Scientist: The target is a YciI family protein from Acidobacteriaceae, with this sequence: MSSSSPKRPDVPRNLKPYFLCLLKKGPRWNITEGNEDLMPKYLAWLRSETEARRILFAGPVTDRGDIIGIAVLAADTADEASAIADANPGIESGHFLAELHPCFLPALDGVKVEY

The starting nanobody, numbered sequentially along its chain, is: QVQLVESGGGLAKPGGSLRLSCVATGTLYNLISMGWYRQAPGKDRELVAEILFFNYFRYADSVKGRFTISRDDAKNAVYLQMSDLKSEDTAVYYCNIKGGPSSSRGSEPYDYWGQGTRVTVSS

In silico complex, binder last:
């Protein structure tokens, strides 16, 4: 017995849910007073979140547009993704704004980064 | 090819002001940082001020409150406004820009340096 339907073209099969975090300029982007420890705190936060596997990777966007950085978050819910992003020291200070988007990507379990 | 053109150095009296300018010619695709270093005779080159990605500003302790770094992205330029100059500020000042000449993957950021502009502060 054979059952035949036309095969569909192959589609990606190993896509997993993640959140794409777009880092944007915050209201205090151009305020430099009081920002002496922003970068050290940001890097410490990034290292901690990466070791915990809550952030898979992150980096600056360098084309001088409104999007100044990206990160990929391993979160199950939008509330979890927001909690990760809101712990960014630059978000609380108003230097950054985060814009979160659910997305599908290939499984990133094997991606390892050092910060 | 990216080249840095520096200007604004010269002779000043203590308490005076100078404004250094640095303009990059060519295209920079991956701008990481822009800054100023200085080297006095017999001393190592030291950071004076820089703007890193994320608009993070860094100043040497010896110039905080007296020097202000700024940028003009439309001109690929970085400036150093120097105020309340002291004899200890006498040095050759070098513009540094870290970025890439190409958007191609596999092209790492490169440090570009100016030829230096001399600043002399004396009574």
């Amino acid at each position: 017995m054979s059952s035949s339907s036309p095969k569909r073209p192959d589609v990606p099969r190993n896509l997993k849910p993640y959140f794409l975090c777009l880092l944007k300029k915050g209201p205090r982007w151009n305020i430099t007073e009081g920002n002496e420890d922003l970068m050290p705190k940001y890097l410490a936060w990034l290292r901690s979140e990466t070791e915990a596997r809550r952030i898979l990777f992150a980096g600056p966007v360098t084309d001088r547009g409104d999007i100044i950085g990206i990160a990929v978050l391993a979160a199950d819910t939008a509330d979890e993704a927001s909690a990760i992003a809101d712990a960014n020291p630059g978000i609380e200070s108003g230097h950054f704004l985060a814009e979160l988007h659910p997305c599908f990507l290939p499984a990133l379990d094997g991606v390892k980064v050092e910060y | 090819q990216v080249q840095l053109v520096e200007s604004g150095g010269g002779l000043a009296k203590p308490g005076g002001s100078l404004r250094l300018s640095c303009v990059a010619t060519g295209t920079l695709y991956n701008l990481i940082s822009m800054g100023w270093y200085r080297q006095a005779p017999g001393k190592d080159r030291e950071l004076v001020a820089e703007i890193l990605f994320f608009n993070y500003f860094r100043y040497a302790d010896s110039v905080k409150g007296r020097f202000t770094i700024s940028r003009d992205d439309a001109k690929n330029a970085v400036y150093l406004q120097m105020s309340d100059l002291k004899s200890e500020d006498t040095a050759v000042y070098y513009c540094n820009i870290k970025g890439g000449p190409s958007s191609s993957r596999g092209s790492e950021p490169y440090d570009y340096w100016g030829q230096g502009t001399r600043v002399t502060v004396s009574s």

Colleague: Every structure and every effect on binding here comes from computation, not experiment.

Scientist: The first design combines Y29A, N30D and N55R. In the binder's CDR1, Y29 grazes target T62 and N30 hydrogen-bonds to it. In CDR2, N55 lies against target W29 and hydrogen-bonds to its backbone and to target N30. Should this bind worse than the start?

Colleague: Yes, it is predicted to bind far worse. No reliable bound arrangement emerges, and the three mutations can't be separated. The start remains the working design.

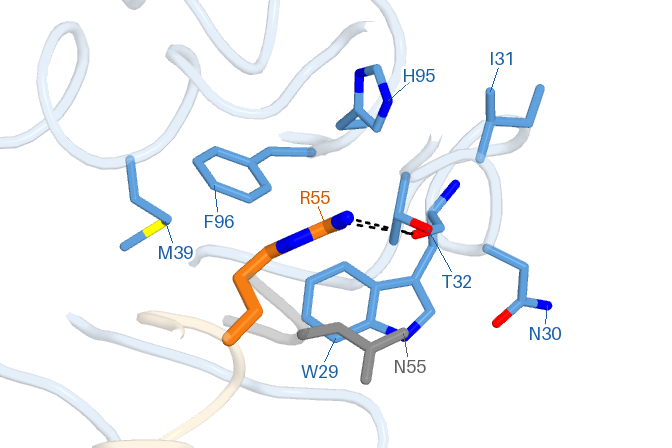
N55R near target W29 and N30, with the old side chain gray, the new one orange and target residues blue. Only one of the repeated predictions is pictured each time, with dashes for its possible hydrogen bonds; the text goes by what most predictions agree on, which may be fewer bonds.

Scientist: Next come Y56F and F57V in CDR2, with D111N in CDR3. Y56 touches target E36, L38 and M39 and hydrogen-bonds to the E36 backbone, F57 rests on target T32, and D111 has no lasting contact. Do these make a better binder?

Colleague: The prediction says they do, so all three enter the working design. F56 gives up the hydrogen bond and nestles among target L38, M39, Y42 and F96, while V57 touches T32, N35 and E36. N111 stays clear. Losing the hydroxyl may let the ring settle into a hydrophobic patch, though no single mutation can take the credit.

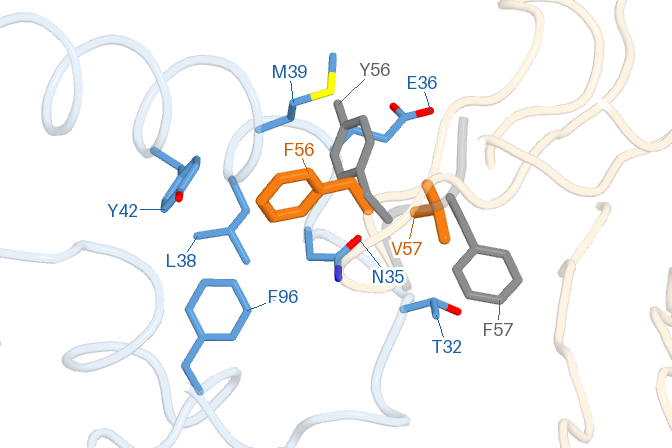
Y56F and F57V with target T32, N35, E36, L38, M39, Y42 and F96.

Scientist: Now F54L, N55E and F56T, all in CDR2. F54 contacts target L23, Y42, P60, I68, G69 and F96, N55 holds target W29, and F56 occupies that patch. Would the complex be more or less stable?

Colleague: Much less stable, as modelled, with no dependable placement of the binder. Removing two rings while adding a charge probably disrupts the hydrophobic center of the interface.

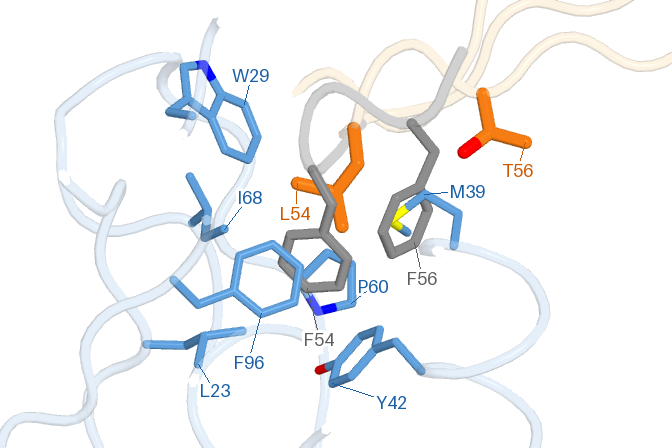
F54L and F56T with target L23, M39, Y42, P60, I68 and F96.

Scientist: How does F56G alone, removing the ring from target L38, M39, Y42 and F96, stack up against the working design?

Colleague: Far behind in predicted binding, and the model can't settle on a complex. Glycine presumably leaves the patch empty and loosens the loop.

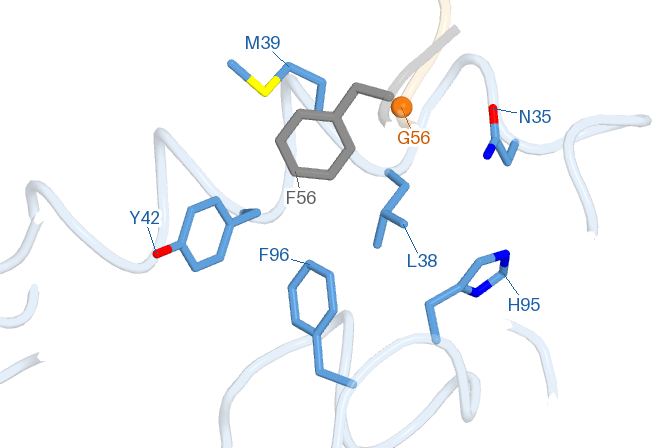
F56G with target L38, M39, Y42 and F96.

Scientist: Binder F53, in CDR2, leans on target P60. Verdict on F53E?

Colleague: Detrimental, by the prediction. E53 still reaches P60, but binder Y59 loses its contact with target E36. A carboxylate is probably a poorer partner for proline's nonpolar ring than phenylalanine is.

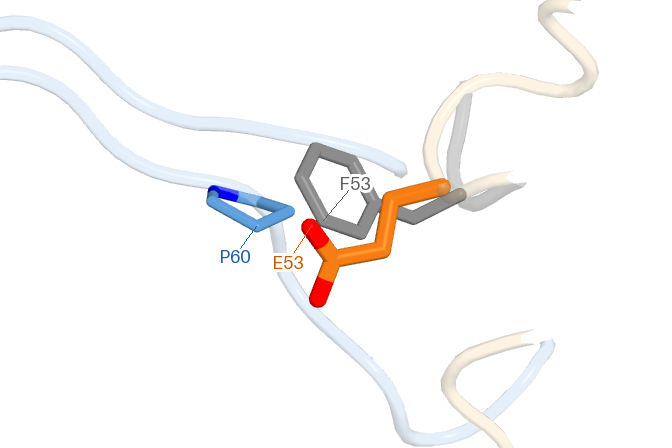
F53E beside target P60.

Scientist: Take F56Y, V57G and Y59M in CDR2. F56 fills its patch, V57 touches target T32, N35 and E36, and Y59 meets E36. Does the binder bind better?

Colleague: No, it is expected to bind worse. Y56 regains the hydrogen bond to the target's E36 backbone, but sits by M39 and P40, away from Y42 and F96. Neither G57 nor M59 keeps a steady contact. The bond apparently can't offset the lost packing.

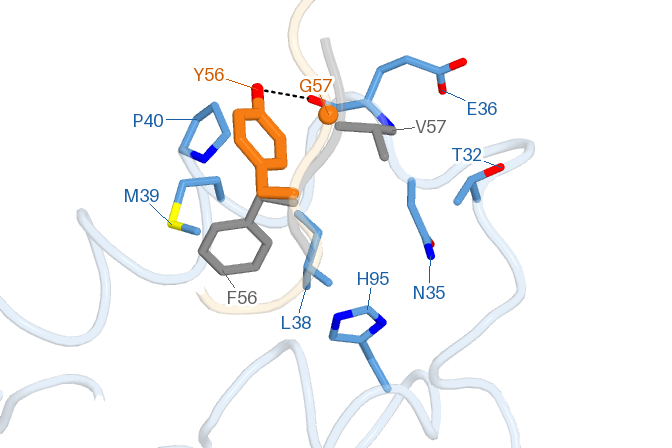
F56Y and V57G with target T32, N35, E36, M39 and P40.

Scientist: F53Y adds a hydroxyl to the ring against target P60. Should it bind worse than the working design?

Colleague: No, the prediction is about the same, and F53 stays. Y53 also rests on P60, and binder L28 gains a backbone hydrogen bond to target R64. Keeping the aromatic ring seems sufficient.

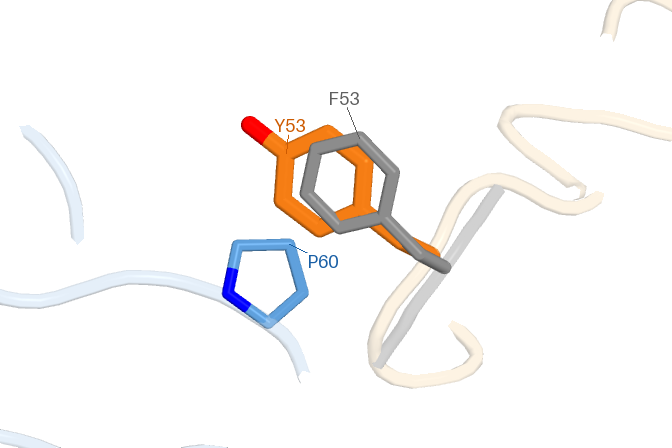
F53Y beside target P60.

Scientist: What about L52E, F54L and V57S in CDR2? L52 touches target M39, F54 fills its pocket around I68, and V57 lies along T32, N35 and E36. Is that a better binder?

Colleague: No, a worse one, as computed. E52 still meets target M39, and S57 hydrogen-bonds to N35 and the T32 backbone. L54 keeps Y42, I68 and F96 but loses L23, P60 and G69. An underfilled pocket and a charge beside methionine could both contribute.

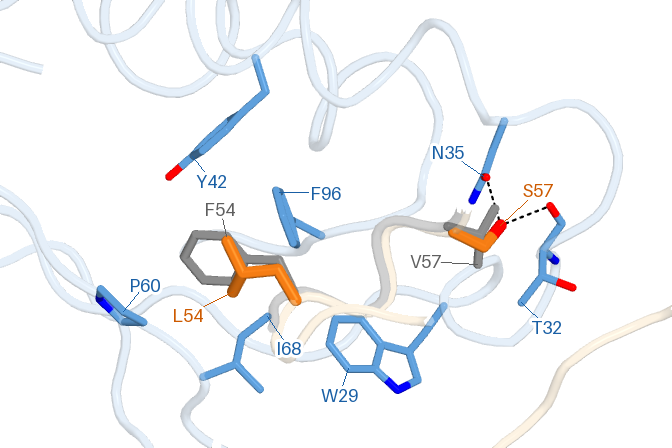
F54L and V57S with target T32, N35, Y42, P60, I68 and F96.

Scientist: If F56M replaces the ring among target L38, M39, Y42 and F96, is the complex more or less stable?

Colleague: Less stable, the model suggests. M56 touches the same residues, so the contacts alone don't explain it. A rigid, flat ring may fit there better than a flexible chain.

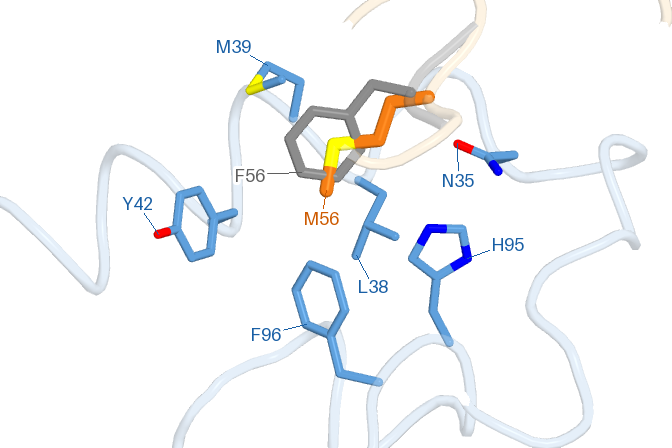
F56M with target L38, M39, Y42 and F96.

Scientist: Binder N55 rests against target W29 and hydrogen-bonds to its backbone. How does N55A compare with the working design?

Colleague: Its predicted binding falls behind. A55 leaves W29, touching target H95 and making a backbone hydrogen bond to N35. Binder F54 loses its backbone bond to H95, and F56 loses target F96. The asparagine may help position both neighboring rings.

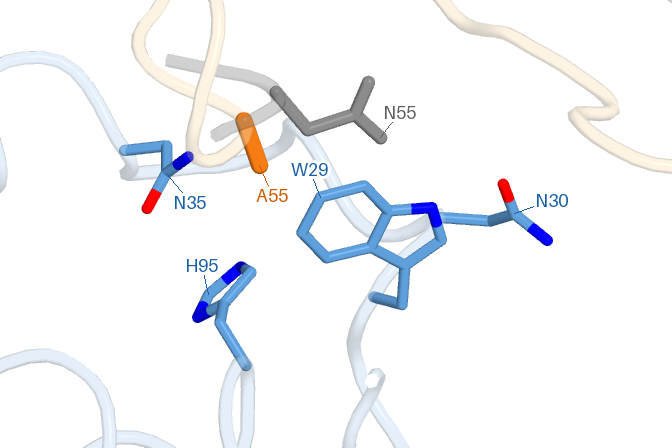
N55A with target W29, N35 and H95.

Scientist: And the verdict on N55W, putting a large ring where the amide meets target W29?

Colleague: Strongly detrimental in the prediction, with no credible bound structure. Tryptophan is probably too bulky, and like alanine it can't reproduce the amide's hydrogen bonding.

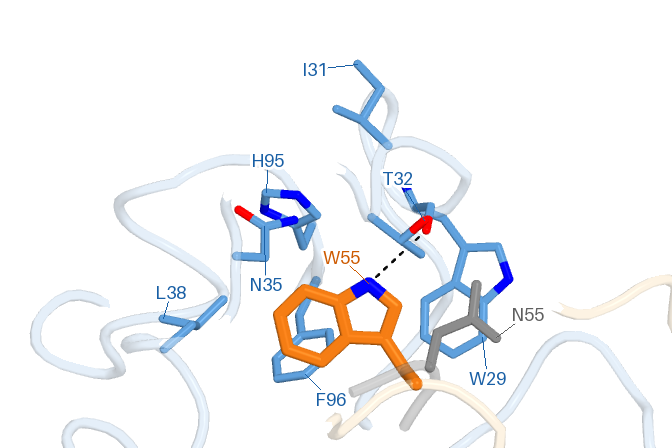
N55W with target W29, N35, H95 and F96.

Scientist: Consider L28M, N55D and F56L. L28, in CDR1, brushes target R64, N55 bonds to W29, and F56 sits in its hydrophobic patch. Is binding better?

Colleague: No, it is predicted to be far worse, and the binder finds no reliable position. Aspartate lacks asparagine's side-chain hydrogen-bond donor and leucine lacks the ring, so either could be responsible.

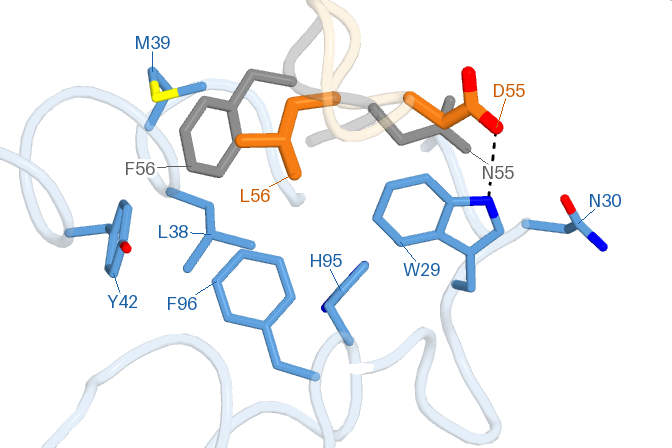
F56L and N55D with target W29, L38, M39, Y42 and F96.

Scientist: Binder F54 contacts target L23, Y42, P60, I68, G69 and F96, and its backbone hydrogen-bonds to H95. Should F54V bind worse than the working design?

Colleague: Yes, far worse, according to the model. V54 touches only target W29, I68 and F96, the H95 bond disappears, and binder F56 loses F96. Valine appears too short to fill the pocket.

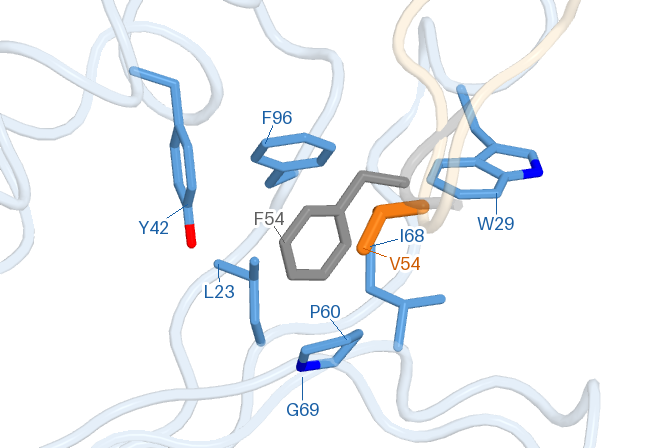
F54V with target L23, W29, Y42, P60, I68 and F96.

Scientist: In CDR1, binder N30 hydrogen-bonds to target T62. Does N30R make a better binder?

Colleague: It does in the prediction, and R30 joins the working design. The arginine loses that bond and only skims T62, so the contacts don't account for the gain.

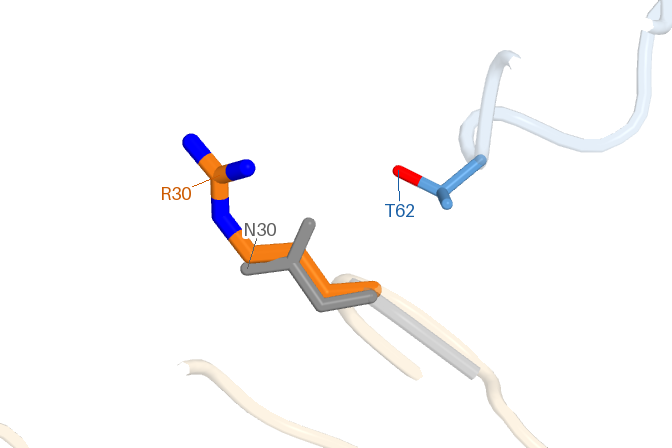
N30R beside target T62.

Scientist: Now R30Y, F53Y and F54L. R30 skims target T62, F53 leans on P60, and F54 fills its pocket. More or less stable?

Colleague: The modelled complex is less stable. Y30 rests on target T62 and Y53 on P60, while L54 misses L23 and G69. The salt bridge from binder framework K64 to target E36 also goes. F53Y was neutral alone, so the other two mutations are likelier causes.

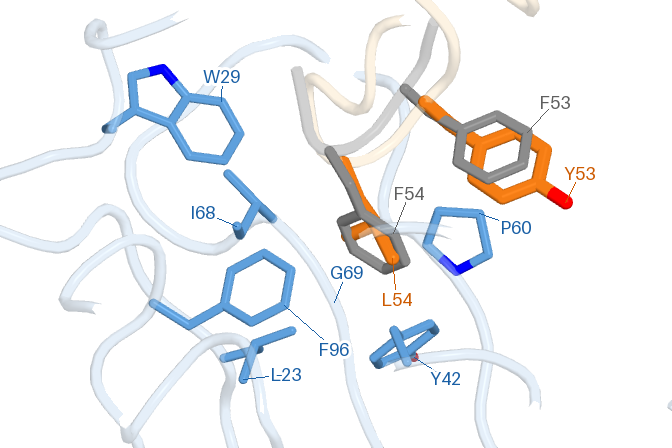
F54L and F53Y with target L23, Y42, P60, I68, G69 and F96.

Scientist: How do Y29D, F53L and F54Y together stack up? Binder Y29 now has no lasting contact, F53 touches target P60, and F54 occupies the pocket around I68.

Colleague: Roughly level in predicted binding, so the working design is unchanged. D29 stays clear and L53 meets P60. Y54 keeps most pocket contacts and adds a hydrogen bond to the backbone of target G59, suggesting room for a hydroxyl.

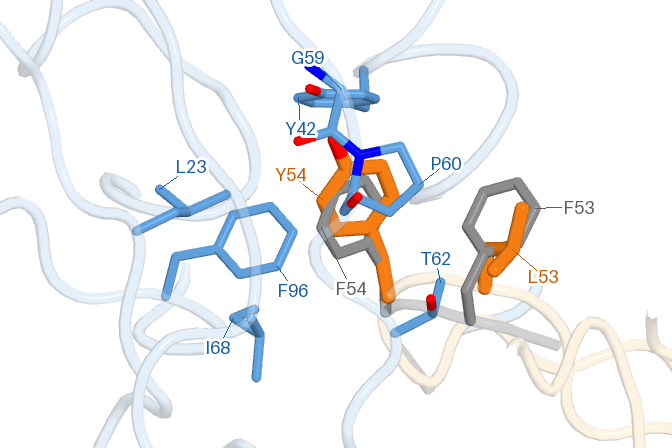
F54Y and F53L with target L23, Y42, G59, P60, I68 and F96.

Scientist: Verdict on R30L, I51M and F53I? R30 grazes target T62, I51 in CDR2 grazes T32, and F53 rests on P60.

Colleague: Detrimental, as computed. Each replacement keeps the same partner, so the contacts offer no explanation. Losing the arginine or the aromatic ring might matter.

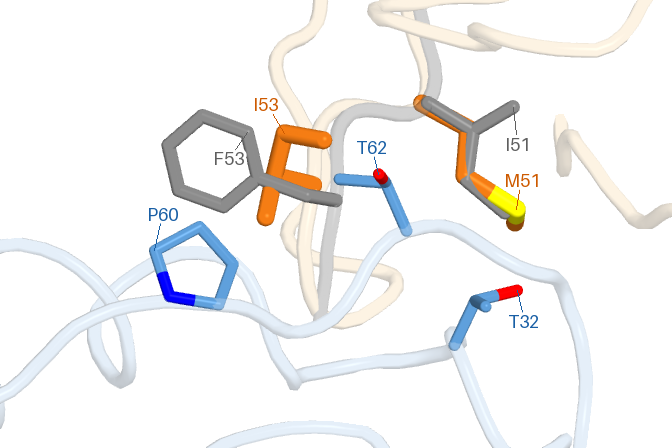
F53I and I51M with target T32, P60 and T62.

Scientist: Does the binder bind better with F53L alone, replacing the ring against target P60?

Colleague: No, it is predicted to bind worse. L53 still touches P60, but binder F54 loses target G69. A ring probably covers the proline better. Y29D or F54Y may have compensated for leucine in the earlier combination.

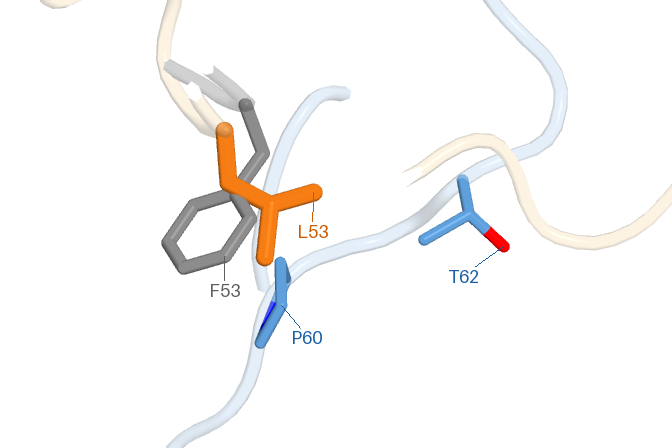
F53L with target P60 and T62.

Scientist: Which design is best overall?

Colleague: The one carrying N30R, Y56F, F57V and D111N. It is predicted to bind far better than the start, with moderate confidence in its interface. Its sequence is: QVQLVESGGGLAKPGGSLRLSCVATGTLYRLISMGWYRQAPGKDRELVAEILFFNFVRYADSVKGRFTISRDDAKNAVYLQMSDLKSEDTAVYYCNIKGGPSSSRGSEPYNYWGQGTRVTVSS

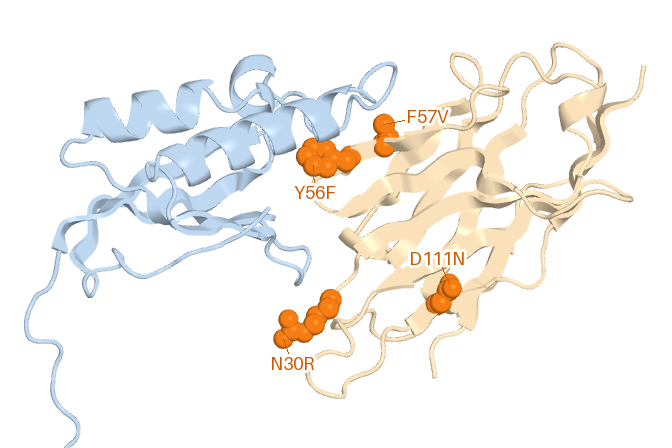
The final complex, with the target pale blue, the binder pale orange and side chains that differ from the start as orange spheres.

Scientist: What does this target want from a binder?

Colleague: The predictions favor an aromatic CDR2. Position 54 needs a ring in the pocket of target L23, Y42, P60, I68 and F96: phenylalanine, or possibly tyrosine. Position 56 prefers phenylalanine against target L38, M39, Y42 and F96. Between them, asparagine at 55 bonds to the target's W29 backbone, and phenylalanine or tyrosine at 53 covers P60.

Arginine is favored at 30 for unclear reasons. Binder V57, Y59 and K64 contact target E36, while L28, L31, D73 and N76 meet target R64, though none is tested alone.

The predictions argue against shrinking the rings at 54 and 56, replacing N55, putting an acid at 53, or trading hydrophobic packing for extra hydrogen bonds.